# Fitting a helical minibinder to ALG13

A phenylalanine projects from a helix near the C-terminus of the target, and the binder gathers a cluster of nonpolar side chains around its ring. The target is the UDP-N-acetylglucosamine transferase subunit ALG13 from Vitrella brassicaformis, and the binder is a three-helix protein of 70 residues. Every structure and binding outcome here comes from computation, not from experiment.

Target sequence: MAERPGPTKRLFLTVGTTSFDRLVDAVDQITFLDKLAALGFSRFIMQIGKGEREPRVASHAGVSVEWFRFKPTLDDEIRAADLIISHAGAGSILEALRAQKRLLVVINDALMDNHQTEVAEAMHDDNYLTTATSPAPDVLLTKVEEALVRPLDPYPPCDRSKFYEAIQRHTGVPPVGSDDTQD

Starting binder: SEEVKRRILSTFYILEDHAKDSENKIEDVYDVLLPYIQIYEKKKEESGGKLELEELLESFESFADEFKSQ

Predicted complex (target, then binder):
């Protein structure tokens, strides 16, 4: 009988190129790292973007913590992750979903950008991802566990014809790539 | 109105033009805009058809601001 390996999961947190200091504060806590260790994580890598809050805890309970601000690509971090925590930026969300990763989107309840929230909630309703309504530490502890186990549907490939049909319904004019100067 | 329809299309054009350099970025445009249209359609149905097309334009413009700032 093969022995079960020790903690091997990797968590990747990204705020893209923006700042989300409340999220960094909430995850830079011993209680959060205890939860990660209990869930089988051994590595936690953060992209903190242009935020001012730098993580202070480098390791705890067998979880190593690293952080960076910017990289030319996030492909390696995304590919290696067992769970991604992301701000509600549409680009970050789609990057994770196209890589078929489990994603927890954390809504910044201090921002006025309702459209980011609407996209994240729609994708939650379609079972593509999990949302946390705020970065509050107790919310995150609950939602990380939920995001690991919640039954999720695979994110479908890009469907350009569905987009064109939808935009046609509301504009009556074919989108870019049509020659409306010819009948 | 026809003006609002044209602004919706124009916003999509601008986004598609900014995305020319990468197939993945082009897919982001379609993958984000489609849910915005679907959310608008759901909200319009729930309101008994009373939601104005300007609401869809606002969501497209909000994404355009986000996308161009990346």

That phenylalanine is Phe163. Its helix continues through Ile167, His170 and Thr171, and meets the binder's first and second helices. The second helix also reaches the target's Arg98 and the stretch from His115 to Ala122, while the third lies against Ala90, His115 and His170. Below, residues numbered up to 70 are the binder's, and higher numbers are the target's. Each mutant is built on and compared with the working design, the best design so far.

## Around Phe163 and along its helix

The first mutant combines Leu33 to Met with Leu56 to Tyr. Leu33, on the second helix, rests against the target's Phe163, and Leu56, on the third, against His170. Computed binding goes down sharply. No reliable bound arrangement emerges, so the new contacts are unknown. Longer or bulkier side chains may fit poorly here, but either change could be responsible.

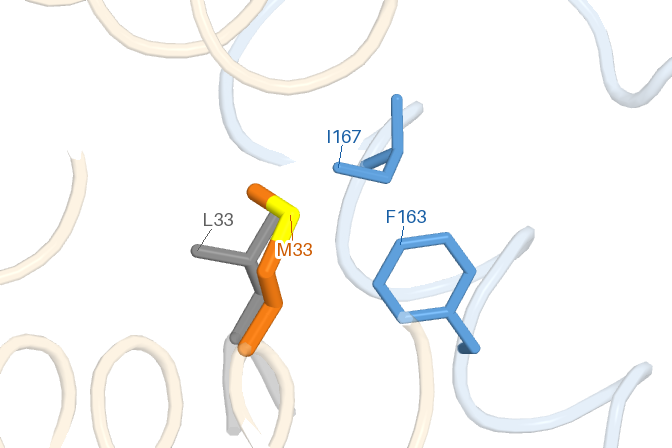
Leu33 to Met beside the target's Phe163 and Ile167, with the old side chain in gray, the new one in orange and target residues in blue. The close-ups each come from a single predicted structure, whose polar contacts are dashed; the discussion ignores those that don't recur across predictions.

Leu34 to Ile alters the neighboring position, which touches the target's Lys162 and Phe163. The mutant is predicted to bind worse. Ile34 keeps Phe163 but loses Lys162, and the binder's Phe12 slips away from Ile167. Isoleucine has the same atoms as leucine but branches closer to the backbone, so shape probably matters here as well as hydrophobicity.

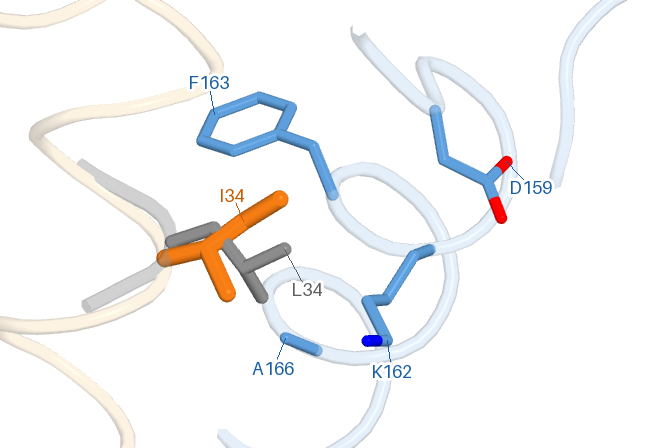
Leu34 to Ile among the target's Asp159, Lys162, Phe163 and Ala166.

Glu23 to Gln and Gln70 to Arg change peripheral residues that only graze the target's Arg160 and Gly91, respectively. The pair is predicted to be tolerated, without benefit, and is not kept. Gln23 has no lasting contact, and Arg70 still only brushes Gly91. Polar contacts appear elsewhere, including a salt bridge from Glu27 to the target's Arg98, while Leu56 leaves His170. These shifts may offset one another.

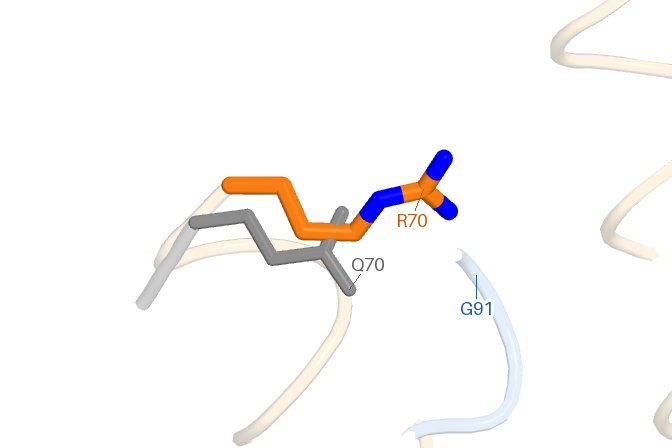
Gln70 to Arg near the target's Gly91.

On the first helix, Leu9 to Arg replaces a side chain nestled among the target's Ile167, Thr171 and Val173. The result is a predicted loss. Arg9 forms a hydrogen bond to the backbone of Thr171 but gives up Ile167, and the binder's Glu55 comes close to the like-charged Glu118. The new bond apparently cannot repay the cost of putting a charge on a largely nonpolar patch.

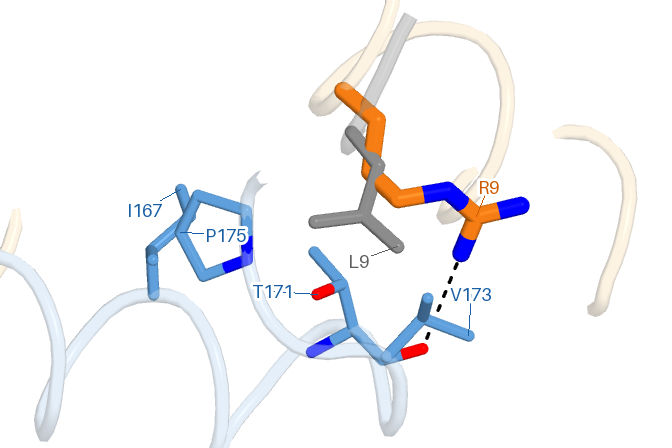
Leu9 to Arg with the target's Ile167, Thr171, Val173 and Pro175.

Phe12 to Tyr adds a hydroxyl to a first-helix ring that contacts the target's Phe163, Ile167, Pro175 and Val176. Computed binding stays about level, so Phe12 remains. Tyr12 holds on to Phe163 and Pro175 but not the others, which suggests that an aromatic ring can serve here without every original contact.

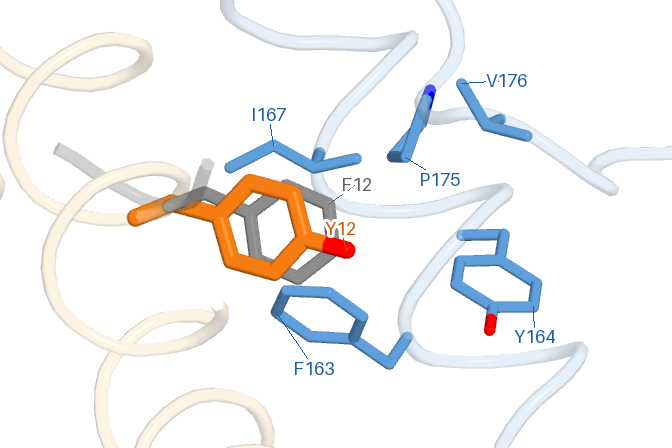
Phe12 to Tyr beside the target's Phe163, Ile167, Pro175 and Val176.

Phe12 to Asn exchanges that same ring for a small amide. This mutant is far inferior by the score. Asn12 reaches only Phe163, and Leu56 loses touch with the target's His170. Read alongside the tyrosine, this suggests that position 12 accepts a polar group as long as a broad nonpolar surface remains.

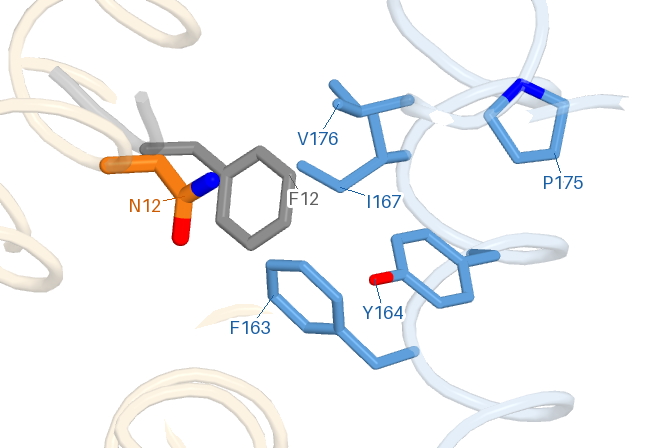
Phe12 to Asn beside the target's Phe163, Ile167, Pro175 and Val176.

Gln38 to Arg and Glu46 to Lys make the second helix more positive. Gln38 skims the target's Lys162, while Glu46 has no regular partner on the target. The prediction hardly moves, and neither change is adopted. Neither new side chain settles against the target, which probably explains why the added charge matters so little.

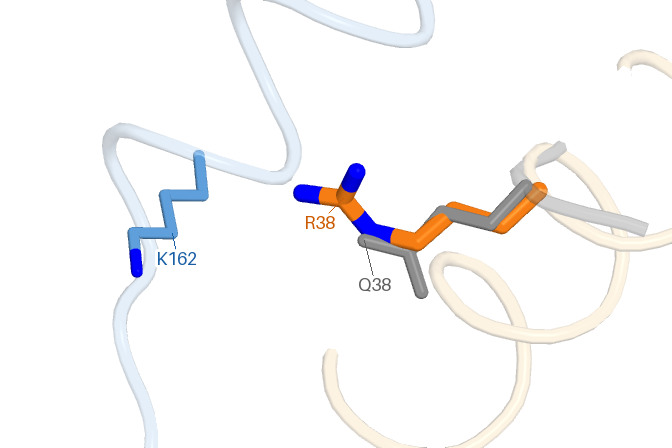
Gln38 to Arg near the target's Lys162.

Leu53 to Gln changes a third-helix residue in faint contact with the target's His170. The mutant is about equal by the score and is set aside. Gln53 does form a hydrogen bond to the backbone of His170. Such a bond often brings little net benefit, because both partners must give up bonds to water.

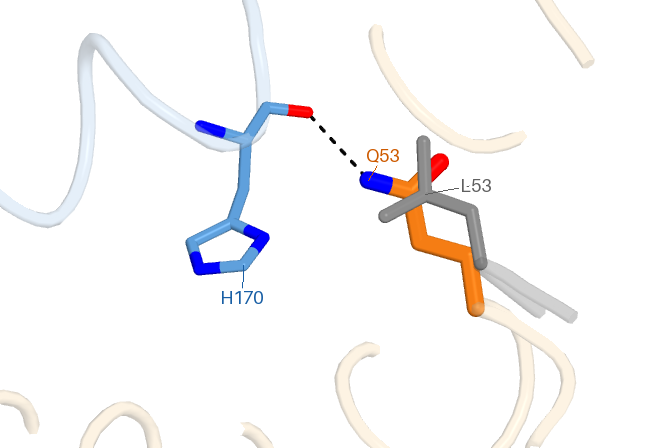
Leu53 to Gln next to the target's His170.

## The second helix and the Thr171 patch

Tyr30 to Phe comes together with Ile39 to Met. Tyr30 lies against the target's Cys158, Arg160, Phe163 and Tyr164 and hydrogen-bonds to Tyr164, while Ile39 touches Glu118 and Ala122. Computed binding goes down. Phe30 loses the hydrogen bond and the Cys158 contact, and Met39 trades Glu118 for Val119. The missing hydroxyl is a plausible cause, but so is the more flexible methionine.

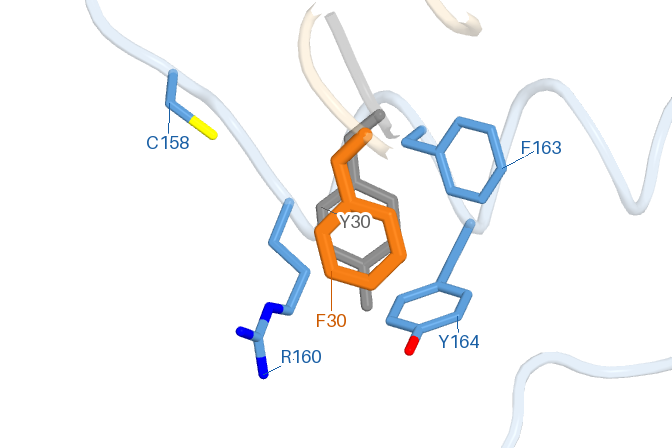
Tyr30 to Phe among the target's Cys158, Arg160, Phe163 and Tyr164.

The next mutant pairs Lys5 to Asp with Ile39 to Trp. Lys5, early in the first helix, leans on the target's Thr171, and Ile39 sits against Glu118 and Ala122. The combination is predicted to be severely damaging, and the complex can no longer be modelled with confidence. Tryptophan may be too large to sit against the target helix, although the charge reversal at position 5 could also contribute.

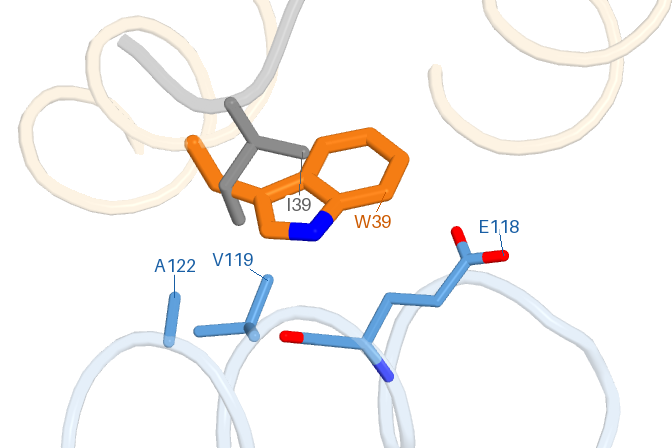
Ile39 to Trp facing the target's Glu118, Val119 and Ala122.

Ile8 to Lys and Leu9 to Gln change adjacent first-helix residues. Both contact the target's Thr171, and Leu9 also covers Ile167 and Val173. The predicted loss is large, and the binder's placement becomes uncertain. The two effects cannot be separated, but together with Leu9 to Arg they suggest that this patch prefers nonpolar partners.

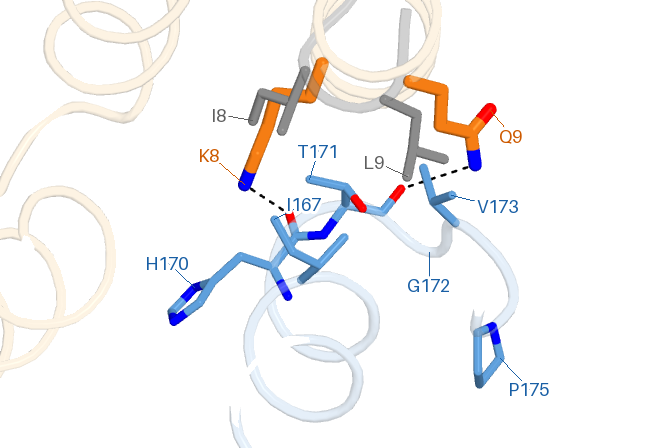
Ile8 to Lys and Leu9 to Gln near the target's Ile167, His170, Thr171 and Val173.

Asp28 to Pro replaces a second-helix residue that forms a salt bridge with the target's Arg98. The change is predicted to be tolerated, but brings no gain and is not retained. Pro28 makes only glancing contact with Leu94. The binder's Asp31 also pairs with Arg98, which may make the lost bridge dispensable. The contacts do not explain why proline, usually awkward in a helix, costs so little.

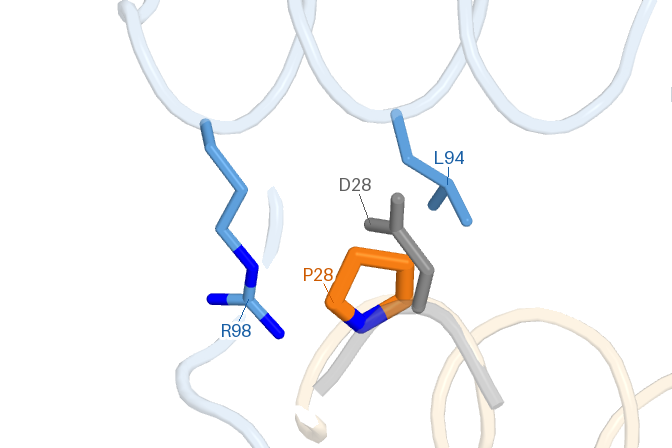
Asp28 to Pro beside the target's Leu94 and Arg98.

Asn24 to Asp is combined with Glu41 to Lys. Asn24 scarcely reaches the target's Arg98, whereas Glu41 forms a salt bridge with Arg169 and both touches and hydrogen-bonds to His170. The mutant is predicted to bind far worse, with no dependable model of its contacts. A lysine facing Arg169 would turn attraction into repulsion. That is the likelier cause, though it is not tested alone.

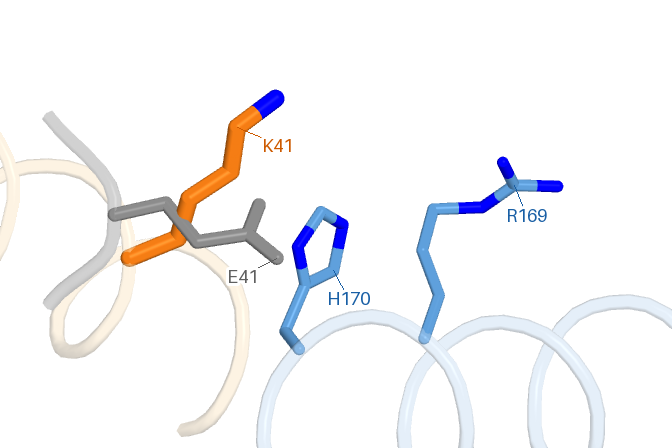
Glu41 to Lys opposite the target's Arg169 and His170.

## The His115 helix, His170 and the outer surface

Tyr36 to Gln replaces a second-helix ring that lies on the target's His115 and Val119. Computed binding goes up, and this mutant becomes the working design. Gln36 only brushes Val119, so new contacts do not account for the gain. One possibility is that the bulky tyrosine crowds this part of the interface.

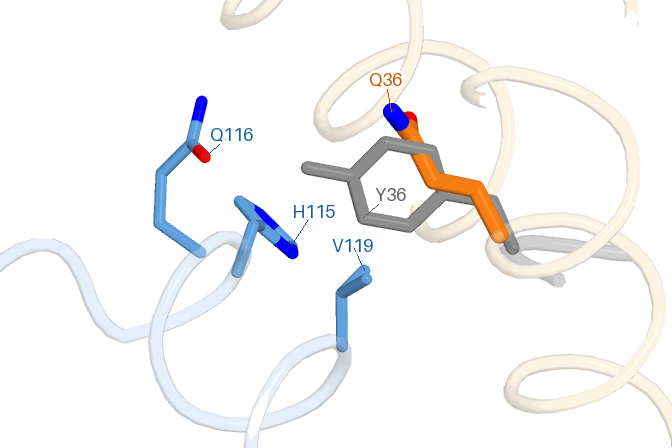
Tyr36 to Gln with the target's His115, Gln116 and Val119.

One helical turn along, Tyr40 to Gly removes a ring that rests on the target's His170. The mutant is far inferior to the working design by the score, and no trustworthy complex is predicted. Glycine offers His170 no side chain and also tends to destabilize helices, so both packing and folding may suffer. Neighboring tyrosines need not play the same role.

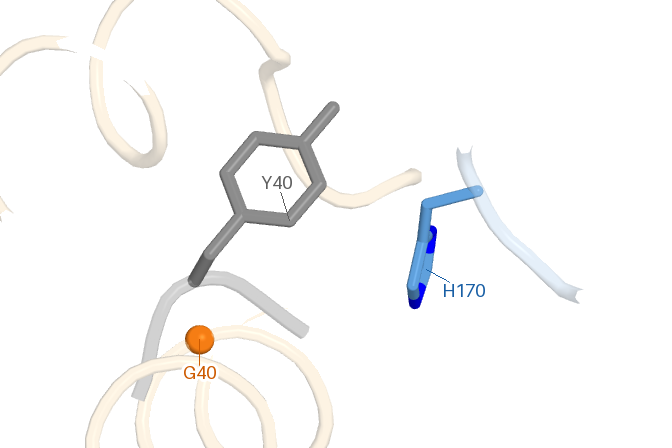
Tyr40 to Gly beside the target's His170.

On the third helix, Ser59 to Ala takes the hydroxyl off a residue touching the target's His115. The change is predicted to be advantageous and joins Gln36 in the working design. Ala59 still meets His115. Elsewhere, the binder's Ser62 gains contact with His115, Glu66 settles against Gln116 and Asp31 hydrogen-bonds to Tyr155, while Val32 leaves Ala90. Alanine favors helices and is easier to bury than serine, which may help seat this helix.

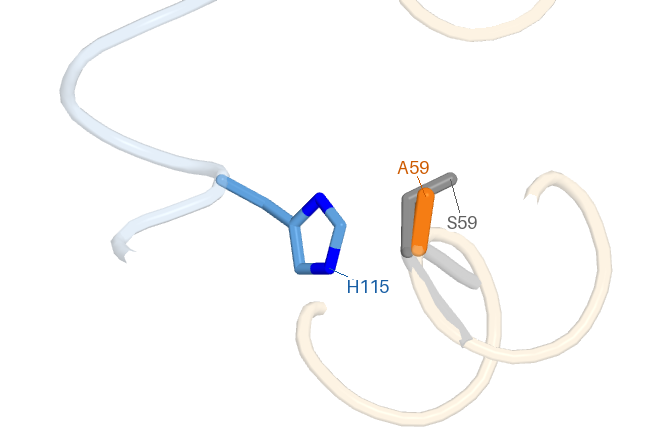
Ser59 to Ala against the target's His115.

His18 to Tyr and Pro35 to Ile are made together. His18, on the first helix, has no persistent target contact, and Pro35, in the middle of the second, just reaches Val119. The result is a predicted gain, and both changes are carried forward. Tyr18 stays clear of the target, but Ile35 fits against Val119 and Met123. The binder's Ser62 also gains a hydrogen bond to Asp113, while Asp31 loses packing against Tyr155. New nonpolar contact and the removal of a mid-helix proline are plausible reasons, although a contribution from Tyr18 cannot be excluded.

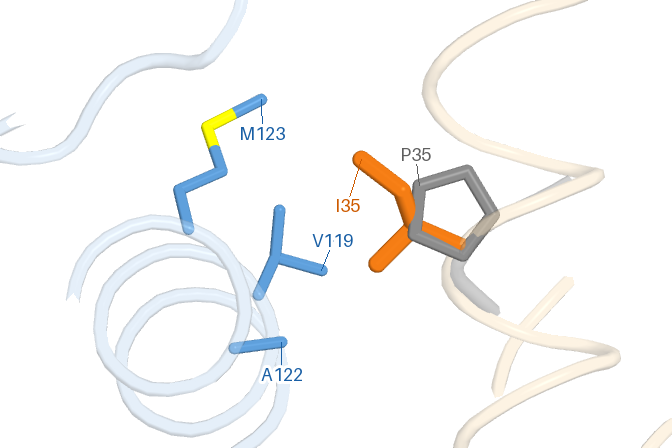
Pro35 to Ile facing the target's Val119, Ala122 and Met123.

Ser10 to Glu and Lys25 to Leu alter positions on the first and second helices that make no sustained contact with the target. Computed binding is essentially unchanged, and the working design stays as it is. The new side chains do not engage the target either, which is consistent with their lack of effect.

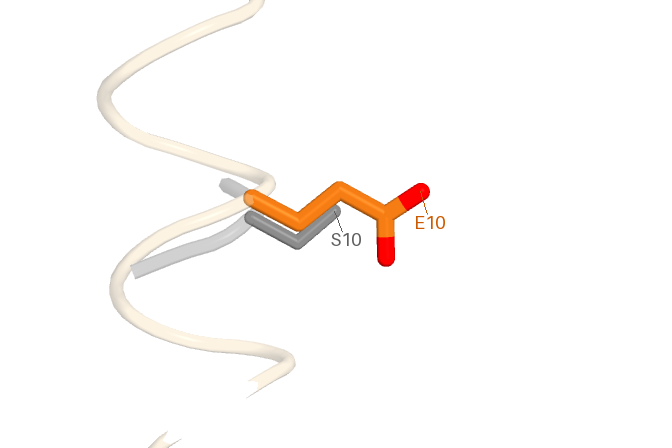
Ser10 to Glu, with no target residue near enough to be drawn.

## The interface as a whole

The best design overall carries His18 to Tyr, Pro35 to Ile, Tyr36 to Gln and Ser59 to Ala. It is predicted to bind far better than the starting binder, and its interface is modelled with confidence.

Final binder: SEEVKRRILSTFYILEDYAKDSENKIEDVYDVLLIQIQIYEKKKEESGGKLELEELLEAFESFADEFKSQ

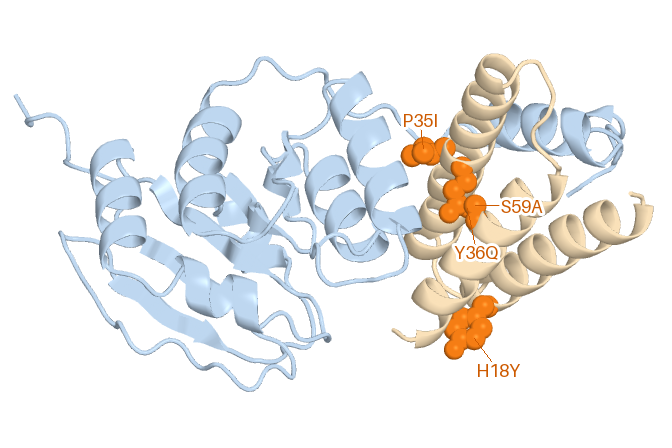
The whole final complex, with the target in pale blue, the binder in pale orange and the side chains that differ from the start as orange spheres.

The predictions favor a close nonpolar fit along the target's Phe163 helix. The binder's Phe12, Tyr30, Leu33, Leu34 and Ile37 surround Phe163, while Ile8 and Leu9 cover the patch around Thr171. Position 12 does best with an aromatic ring, either Phe or Tyr, and leucine is preferred to isoleucine at 34 and to arginine at 9. Further along, the models favor keeping Tyr40 against the target's His170 and, less certainly, an acidic residue at 41 opposite Arg169. The binder's Glu27, Asp28 and Asp31 meet Arg98, though Asp28 appears replaceable.

Along the target's His115 helix, the predictions favor modest side chains: glutamine over tyrosine at 36 and alanine over serine at 59. They also support isoleucines at 35 and 39 against the surface formed by Val119, Ala122 and Met123, though that evidence comes only from paired changes.

The predictions argue against stripping the rings from positions 12 and 40 or putting polar residues on the Thr171 patch. The paired mutants also caution against a positive charge facing Arg169 and against larger side chains at 33, 39 or 56. Peripheral charge changes and isolated new hydrogen bonds bring little predicted benefit.